# A nanobody against a DUF1488 protein

The starting design is a nanobody that sits against a largely helical surface of its target, a DUF1488 domain-containing protein from Gammaproteobacteria.

Target sequence: MNQAILFNDDLHFNKQHDAWSFTGQVSGQKITIYFHSMQLKQLAEIDNYTKYDLEEITELWLEKNEPEDNEIHIEMR

Starting design: QLQLVESGGGLVQPGGSLRLSCEASGFNFRIRNMAWYRQAPGKQRELVAFIRYDDSTDYADSVKGRFTISRDNAKNTVYLQMNSLRPEDTAIYYCAKVADIAGLLYILYWGKGTPVTVSS

Backbone model:
């Protein structure tokens, strides 16, 4: 199922989930995306080009999966 | 949906040249970090060349000085110019869209591959 997403410009590190996170809109619903990555956790800041890659990873995830409880959890190695 | 289609492979004599093309299509596609990989018979795929969003490039030692990666963003196309080809360059060549996350490359999409044979 192909689901378009409109990303917000709110990338930040979420300490509660121990993950970098941003939000977007899918079919009128606000969805929170969490990136679980040891490599990303090493970073104090994420530049815009890495942010765009994370957006593309999210778009590809949505081609094969659907959010649960308005959340997306992406595991990265 | 993103598709990567390679072309330009074929049979060539040692010392010859080939230019591979990888055309990307898809409504949301952007070619920023792109790479060429190759897979020789009985071997694992190996990185050949990588071009970043800022046009900086990296090459495997075995091809440095002979191969050149480039892109044309207006055509959504990445190229691999292969000069001074050797029999050990024989492989299936794959275009890949990659993400560079904290210095590690993640393959987001593989192309279908285009075969290159270098022999007398």
């Amino acid at each position: 199922m192909n689901q378009a997403i409109l990303f917000n410009d709110d990338l930040h590190f979420n300490k509660q989930h121990d993950a970098w996170s941003f939000t977007g809109q899918v079919s009128g619903q606000k969805i929170t995306i969490y990136f679980h990555s040891m490599q990303l956790k090493q970073l104090a800041e994420i530049d815009n080009y890495t942010k765009y890659d994370l957006e593309e990873i999210t778009e590809l995830w949505l081609e094969k999966n659907e959010p649960e409880d308005n959340e997306i959890h992406i595991e990265m190695r | 949906q993103l598709q990567l289609v390679e072309s330009g492979g074929g049979l060539v004599q040692p010392g010859g040249s080939l230019r591979l093309s990888c055309e990307a299509s898809g409504f949301n596609f952007r070619i920023r970090n792109m790479a060429w990989y190759r897979q020789a018979p009985g071997k694992q795929r190996e990185l050949v060349a990588f071009i970043r969003y800022d046009d900086s490039t990296d090459y495997a030692d075995s091809v440095k000085g002979r191969f050149t990666i480039s892109r044309d963003n207006a055509k959504n196309t990445v190229y691999l110019q292969m000069n001074s080809l050797r029999p050990e360059d024989t492989a299936i060549y794959y275009c890949a869209k990659v993400a560079d996350i904290a210095g590690l490359l993640y393959i987001l999409y593989w192309g279908k591959g285009t075969p290159v044979t270098v022999s007398s």

The binder's CDR3 loop supplies most of the contacts. Its K97 forms a salt bridge with target E56, while I101, Y106, L108 and Y109 cover the nonpolar target residues L40, I57, L60 and M76. R32 in CDR1 rests on target Y52, and Y53 in CDR2 on target Y49. Numbering is sequential along each chain and follows no antibody scheme.

All structures and shifts in binding here are computed, not measured. Each mutant is compared with the parent sequence, the best design up to that point.

## The target's tyrosines and the CDR3 loop

Is binding gained or reduced with Y53V? Neither; predicted binding is about the same. The smaller valine still reaches target Y49 from CDR2, suggesting that this contact does not need an aromatic ring. The parent sequence stays.

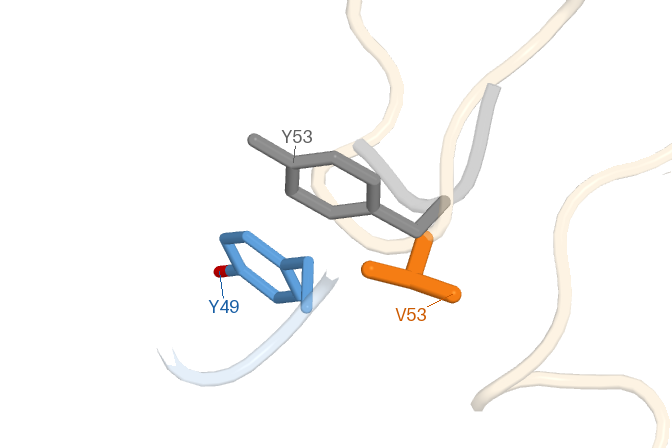
Y53V beside target Y49, with the old side chain gray, the new one orange and the target residue blue. Here and below, any dashes link polar atoms that lie close in one sampled model; the description keeps to bonds found in a majority of the models.

Is the mutant with Y53N, I101M, L104V and Y106F a stronger binder? No, it is predicted to bind about as well, and is set aside. N53 and V104 keep their predecessors' contacts. The flexible M101 stays on target L40 but exchanges M76 for T50, D53 and L54. F106, lacking a hydroxyl, loses the hydrogen bond to target R77's backbone but adds contact with Q39, and binder Y109 leaves target L60. Gains and losses may cancel.

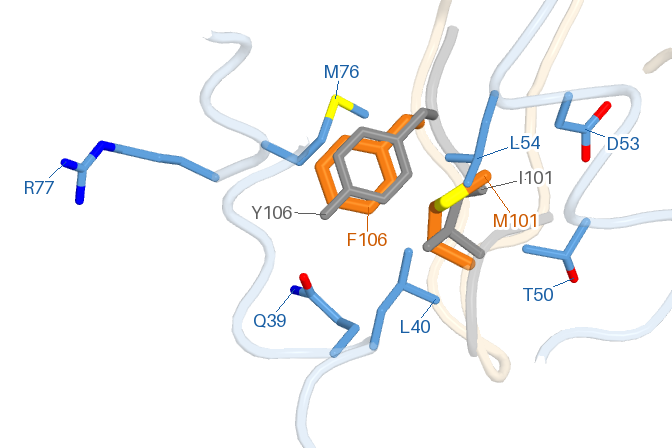
I101M and Y106F with target Q39, L40, T50, D53, L54, M76 and R77.

Does R32K loosen the binder's hold on the target? No, the modelled hold is essentially unaffected. Lysine preserves the charge in CDR1 but gives up arginine's contact with target Y52, while binder A102 picks up target L43. The Y52 contact seems dispensable in this setting, though the parent sequence keeps R32.

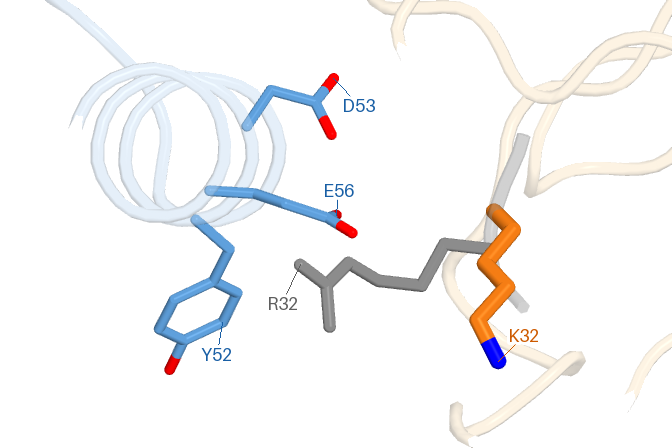
R32K near target Y52, D53 and E56.

Does combining N28V, Y53L, K97V and Y106L hurt binding? Yes, it is predicted to hurt, and the changes are dropped. The mutant cannot be placed reliably, so its contacts are unknown. Valine cannot reproduce K97's salt bridge to target E56, and leucine lacks the hydroxyl that Y106 offers target R77's backbone. Either loss could matter, but neither is isolated.

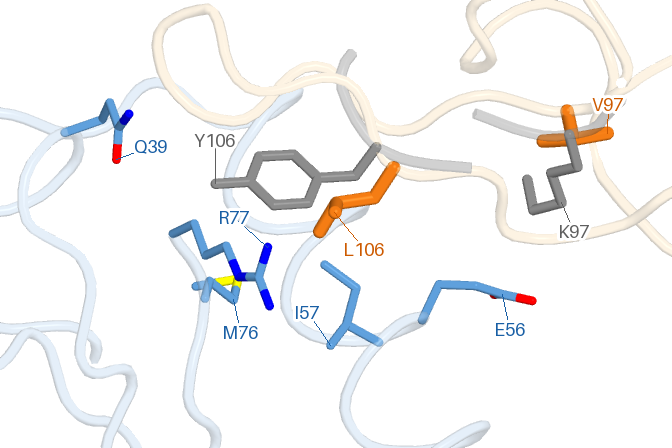
Y106L and K97V with target Q39, E56, I57, M76 and R77.

## Around the target's L40 and C-terminus

Would I101T hurt how this binder sticks to the target? Yes, it is expected to hurt, so I101 stays. Isoleucine nestles against target L40 and M76, whereas the threonine mutant has no dependable placement. A shorter side chain carrying a hydroxyl probably suits this greasy patch poorly.

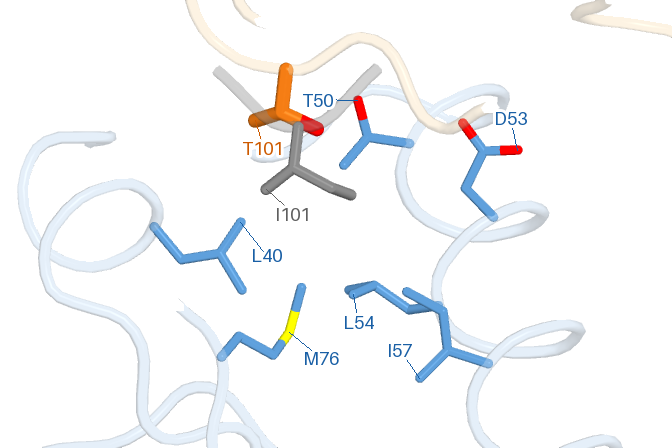
I101T laid onto the parent's pose, among target residues including L40, L54, I57 and M76.

Is binding gained or reduced with L104R? Gained, by prediction. Leucine at this CDR3 position touches target Q39. Arginine keeps that contact, lies along target R77 and hydrogen-bonds to its backbone. Two arginines might seem poor neighbors, but the longer side chain's ability to donate a bond to a backbone oxygen plausibly outweighs any repulsion. L104R joins the parent sequence.

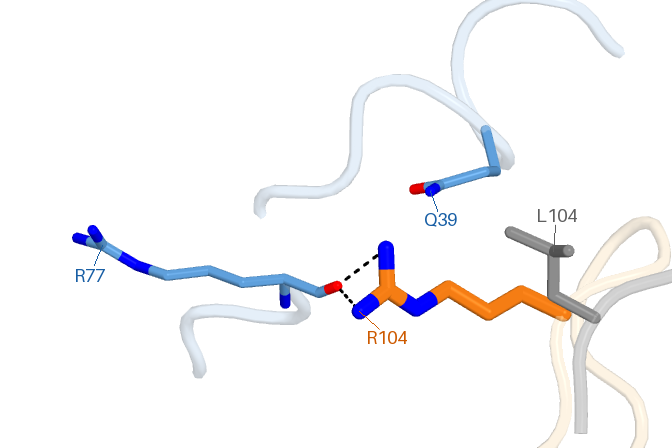
L104R with target Q39 and R77.

## CDR1 and the middle of CDR3

Is the F29K mutant a stronger binder? No, it is computed to bind about as well. Neither residue makes a lasting contact with the target from this CDR1 position, which may be why so different a side chain is tolerated. The parent sequence is unchanged.

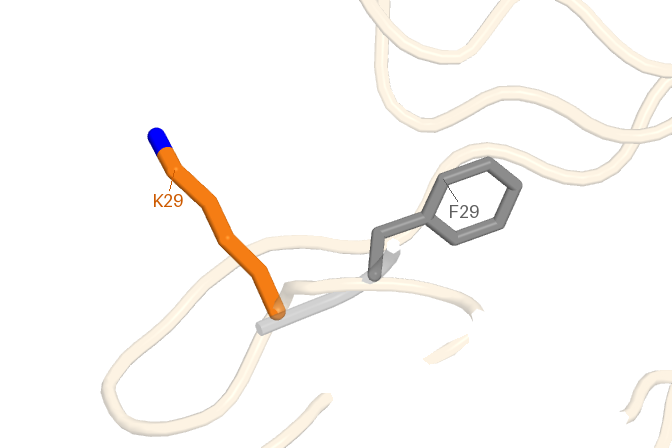
F29K, with the old binder laid onto the new pose and no target residue close enough to draw.

Does combining N28L, I31L, D100K and R104E weaken the hold? Yes, the predicted hold is greatly reduced, and the mutant is discarded. E104 replaces the backbone hydrogen bond to target R77 with a salt bridge, and the binder shifts position. K100 keeps its backbone bond to target D53, L28 grazes target E63, and L31 stays clear. A new salt bridge evidently guarantees nothing, and the contacts do not single out a culprit.

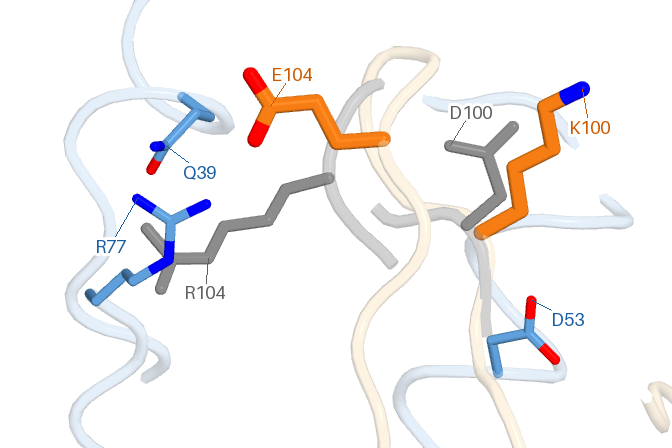
R104E and D100K with target Q39, D53 and R77.

Does pairing I101V with R104Y hurt binding? No, predicted binding is essentially unchanged. Valine loses target I57 but keeps L40, L54 and M76. Y104 leans on target R77 without the hydrogen bond or the Q39 contact, and binder Y106 leaves R77. Valine is about threonine's size, which hints that polarity is the trouble with I101T. Neither change is kept.

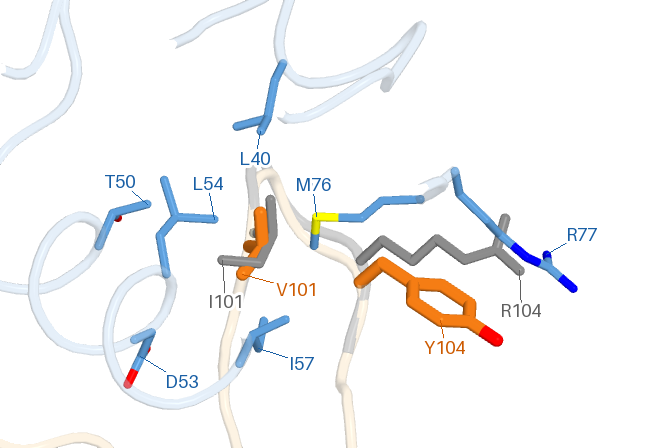
I101V and R104Y among target residues including L40, L54, I57, M76 and R77.

## The target's acidic helix and its surroundings

Would N28L, R30S, Y106F and L108Y together hurt how the binder sticks? No, they are predicted to help, and all four enter the parent sequence. L108 simply rests against target E56 and L60. Y108 lies across target D53, I57 and L60 and hydrogen-bonds to D53 and E56, its ring and hydroxyl matching a helix that is both nonpolar and acidic.

F106 sits on target I57 and M76 instead of M76 and R77, S30 skims target E56, and L28 has no steady partner. Binder D100 loses its backbone bond to target D53. Y108 is the likeliest source of the gain, but it is not tested alone.

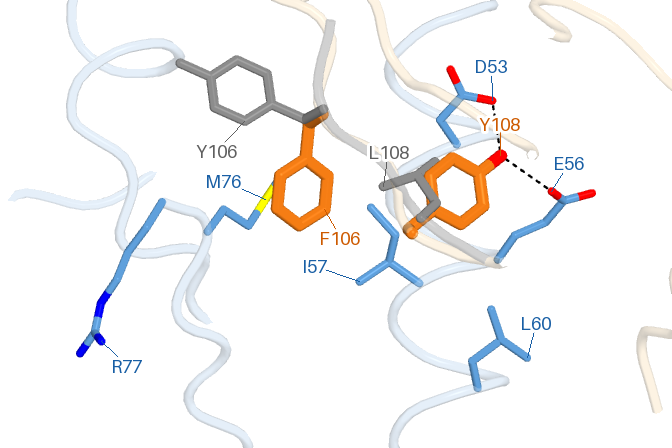
L108Y and Y106F, with the old binder laid onto the new pose, beside target D53, E56, I57, L60, M76 and R77.

Is binding gained or reduced with D100Q? Sharply reduced, in the prediction, so D100 stays. This CDR3 aspartate only brushes target T50, and the mutant yields no trustworthy arrangement on the target. So slight a contact does not explain so large a loss.

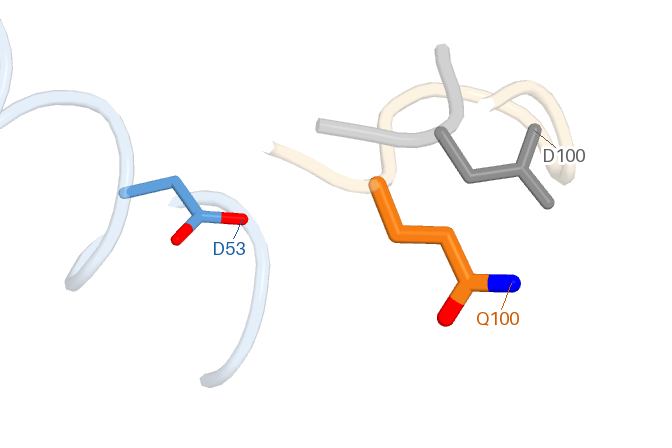
D100Q beside target D53.

Is the mutant with R32K, V98K, I101L and Y108M a stronger binder? No, it is predicted to be far weaker, and is dropped. In the parent, R32 now forms salt bridges with target D53 and E56, the same acids that Y108 bonds to. V98 grazes target D53, and I101 meets target Q39 and L40. The mutant's placement is uncertain, but methionine cannot replace tyrosine's hydroxyl, and lysine may span the acids less well than arginine. The blame cannot be divided.

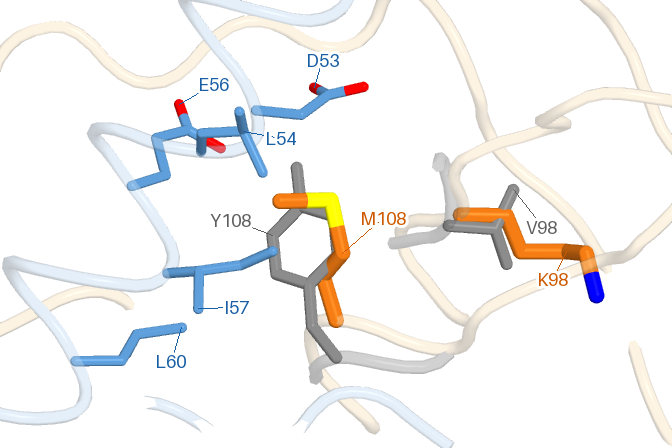
Y108M and V98K laid onto the parent's pose, with target D53, L54, E56, I57 and L60.

Do A102I and Y109P reduce how well the binder holds on? Yes, the computed hold is far weaker, and neither is kept. No convincing bound arrangement emerges. A102 lightly touches target Q39, Q42 and L43, where isoleucine may be too bulky. Proline removes the ring that Y109 sets on target L60 and may distort the end of CDR3. Either could be responsible.

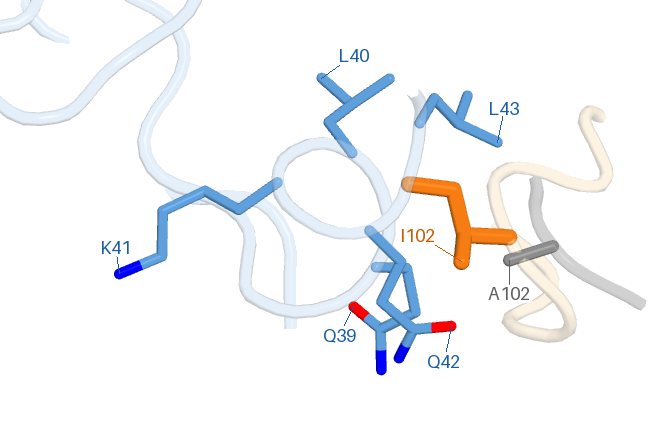
A102I laid onto the parent's pose, with target Q39, L40, K41, Q42 and L43.

Does combining L28N, R104L, F106Y and Y108L hurt binding? Yes, predicted binding suffers, and the parent sequence stands. This mutant is the starting design plus R30S. L108 loses the hydrogen bonds to target D53 and E56, while Y106 regains one to target R77's backbone. L104 still meets target Q39, and N28 stays clear. R30S alone therefore seems unable to account for the progress so far.

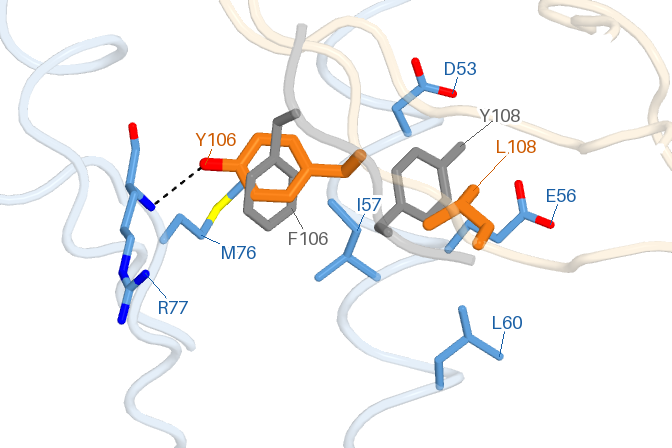
Y108L and F106Y with target D53, E56, I57, L60, M76 and R77.

## CDR1 and CDR3 along the helices

Would F29K with I31L hurt how the binder sticks? No, the pair is predicted to help, and both join the parent sequence. F29 now touches target E56, a contact K29 gives up, and position 31 has no steady partner before or after. The contacts do not explain the gain. A reshaped CDR1 or added positive charge near the acidic helix is possible, although F29K alone is neutral in an earlier parent.

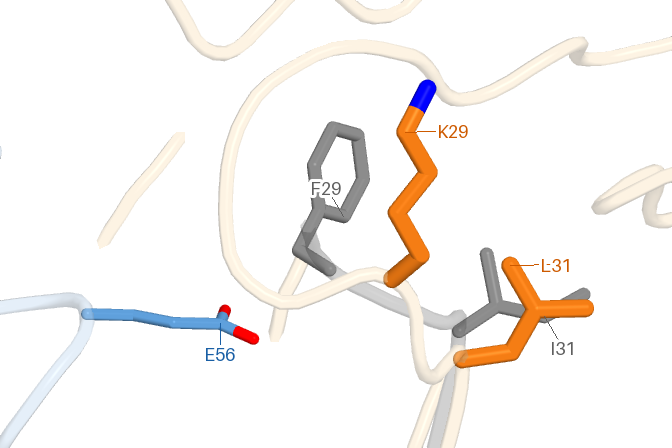
F29K and I31L near target E56.

Is binding gained or reduced with Y109F? Neither; modelled binding is about the same. Both rings rest on target L60, suggesting that the hydroxyl adds little at this end of CDR3. The parent sequence keeps Y109.

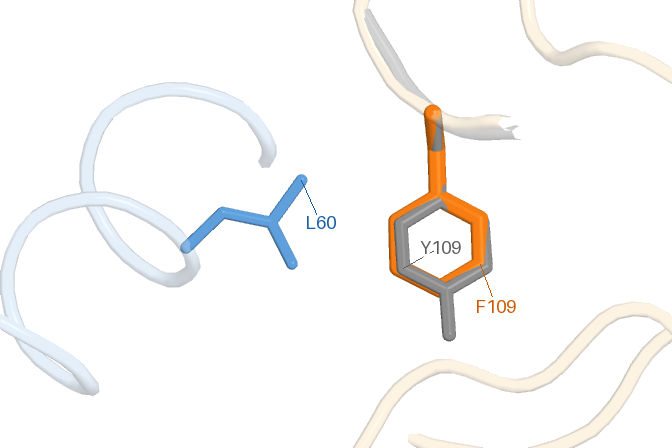
Y109F beside target L60.

Is the mutant with L28K, S30A, R32I and V98Y a stronger binder? No, it is expected to be weaker, and is set aside. In place of L28's contact with target E56, K28 makes a backbone hydrogen bond to it and a salt bridge to target E59. However, I32 only touches target Y49, losing arginine's backbone bond there, its Y52 contact and its salt bridges to D53 and E56. Positions 30 and 98 remain marginal, and binder R104 and F106 leave target Q39. The losses around R32 plausibly outweigh K28's new bonds.

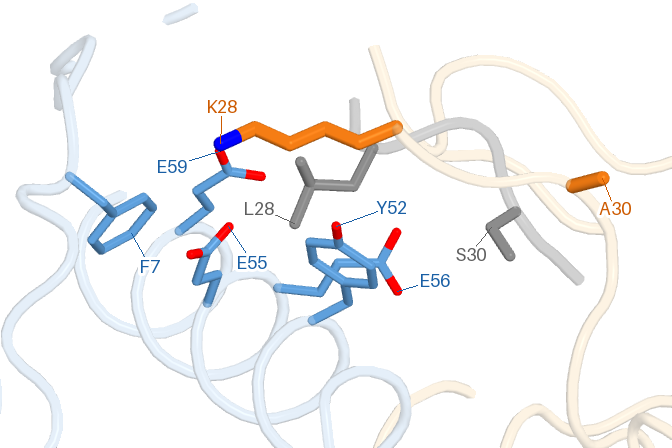
L28K and S30A with target F7, Y52, E55, E56 and E59.

Does D100Q loosen the hold of the current parent sequence? No, the predicted hold is about the same, and D100 stays. Both side chains only skim target T50. The same change is very costly in a parent differing only at positions 29 and 31, and the contacts do not say why. A result in one background need not transfer to another.

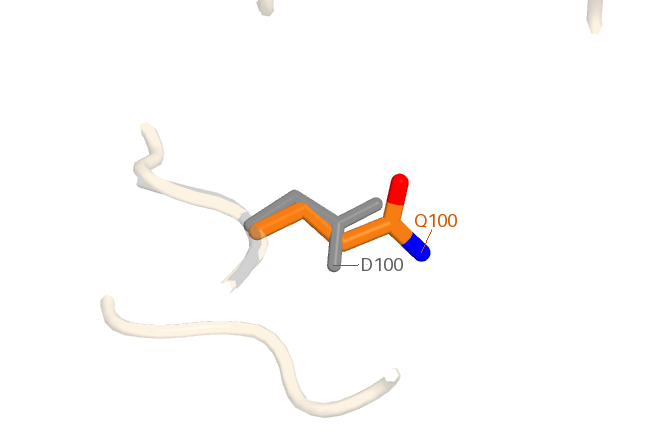
D100Q, with no target residue close enough to draw.

Does combining N33Y, I101T, A102V and R104D hurt binding? Yes, it is predicted to hurt badly, and the mutant is discarded. Its position on the target is unresolved. T101 brings polarity to the site facing target L40 and M76, and D104 can neither reach like arginine nor donate its bond to target R77's backbone. Y33 and V102 add bulk where the parent just grazes the target. I101T is unfavorable alone in the starting design, but its share here is unknown.

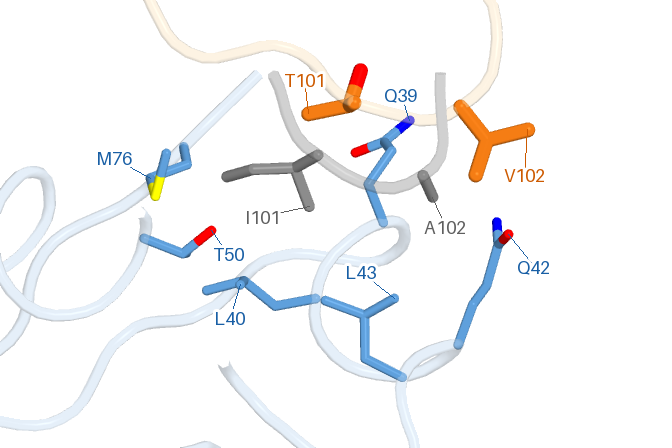
I101T and A102V laid onto the parent's pose, with target Q39, L40, Q42, L43, T50 and M76.

## The whole interface

The best design carries N28L, F29K, R30S, I31L, L104R, Y106F and L108Y. It is predicted to bind far better than the start, with a confidently modelled interface.

Final design: QLQLVESGGGLVQPGGSLRLSCEASGFLKSLRNMAWYRQAPGKQRELVAFIRYDDSTDYADSVKGRFTISRDNAKNTVYLQMNSLRPEDTAIYYCAKVADIAGRLFIYYWGKGTPVTVSS

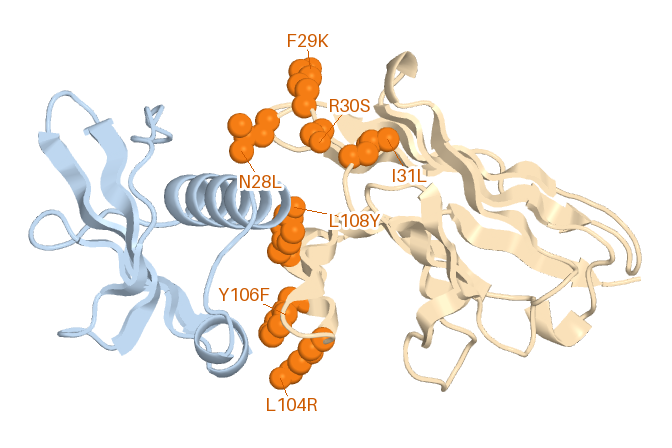
The final complex, with the target pale blue, the binder pale orange and side chains that differ from the start as orange spheres.

The predictions favor a binder that meets target D53 and E56 with positive charges and hydrogen-bond donors, here R32, K97 and Y108, though the support comes from combined changes. They favor nonpolar side chains alongside: isoleucine at 101 against target L40 and M76, with valine or methionine tolerated in combinations, and aromatic rings at 106 and 109 against target M76 and L60. At 104, arginine reaching target R77's backbone is the one gain traced to a single change, although tyrosine does about as well when paired with I101V.

Binder position 53, facing target Y49, appears permissive, and K29 with L31 is favored without steady contact. The predictions argue against threonine at 101. Less certainly, because these changes come in groups, they also argue against an acid at 104, added bulk at 102, proline at 109, and nonpolar replacements for the residues that bond to the target's acidic helix.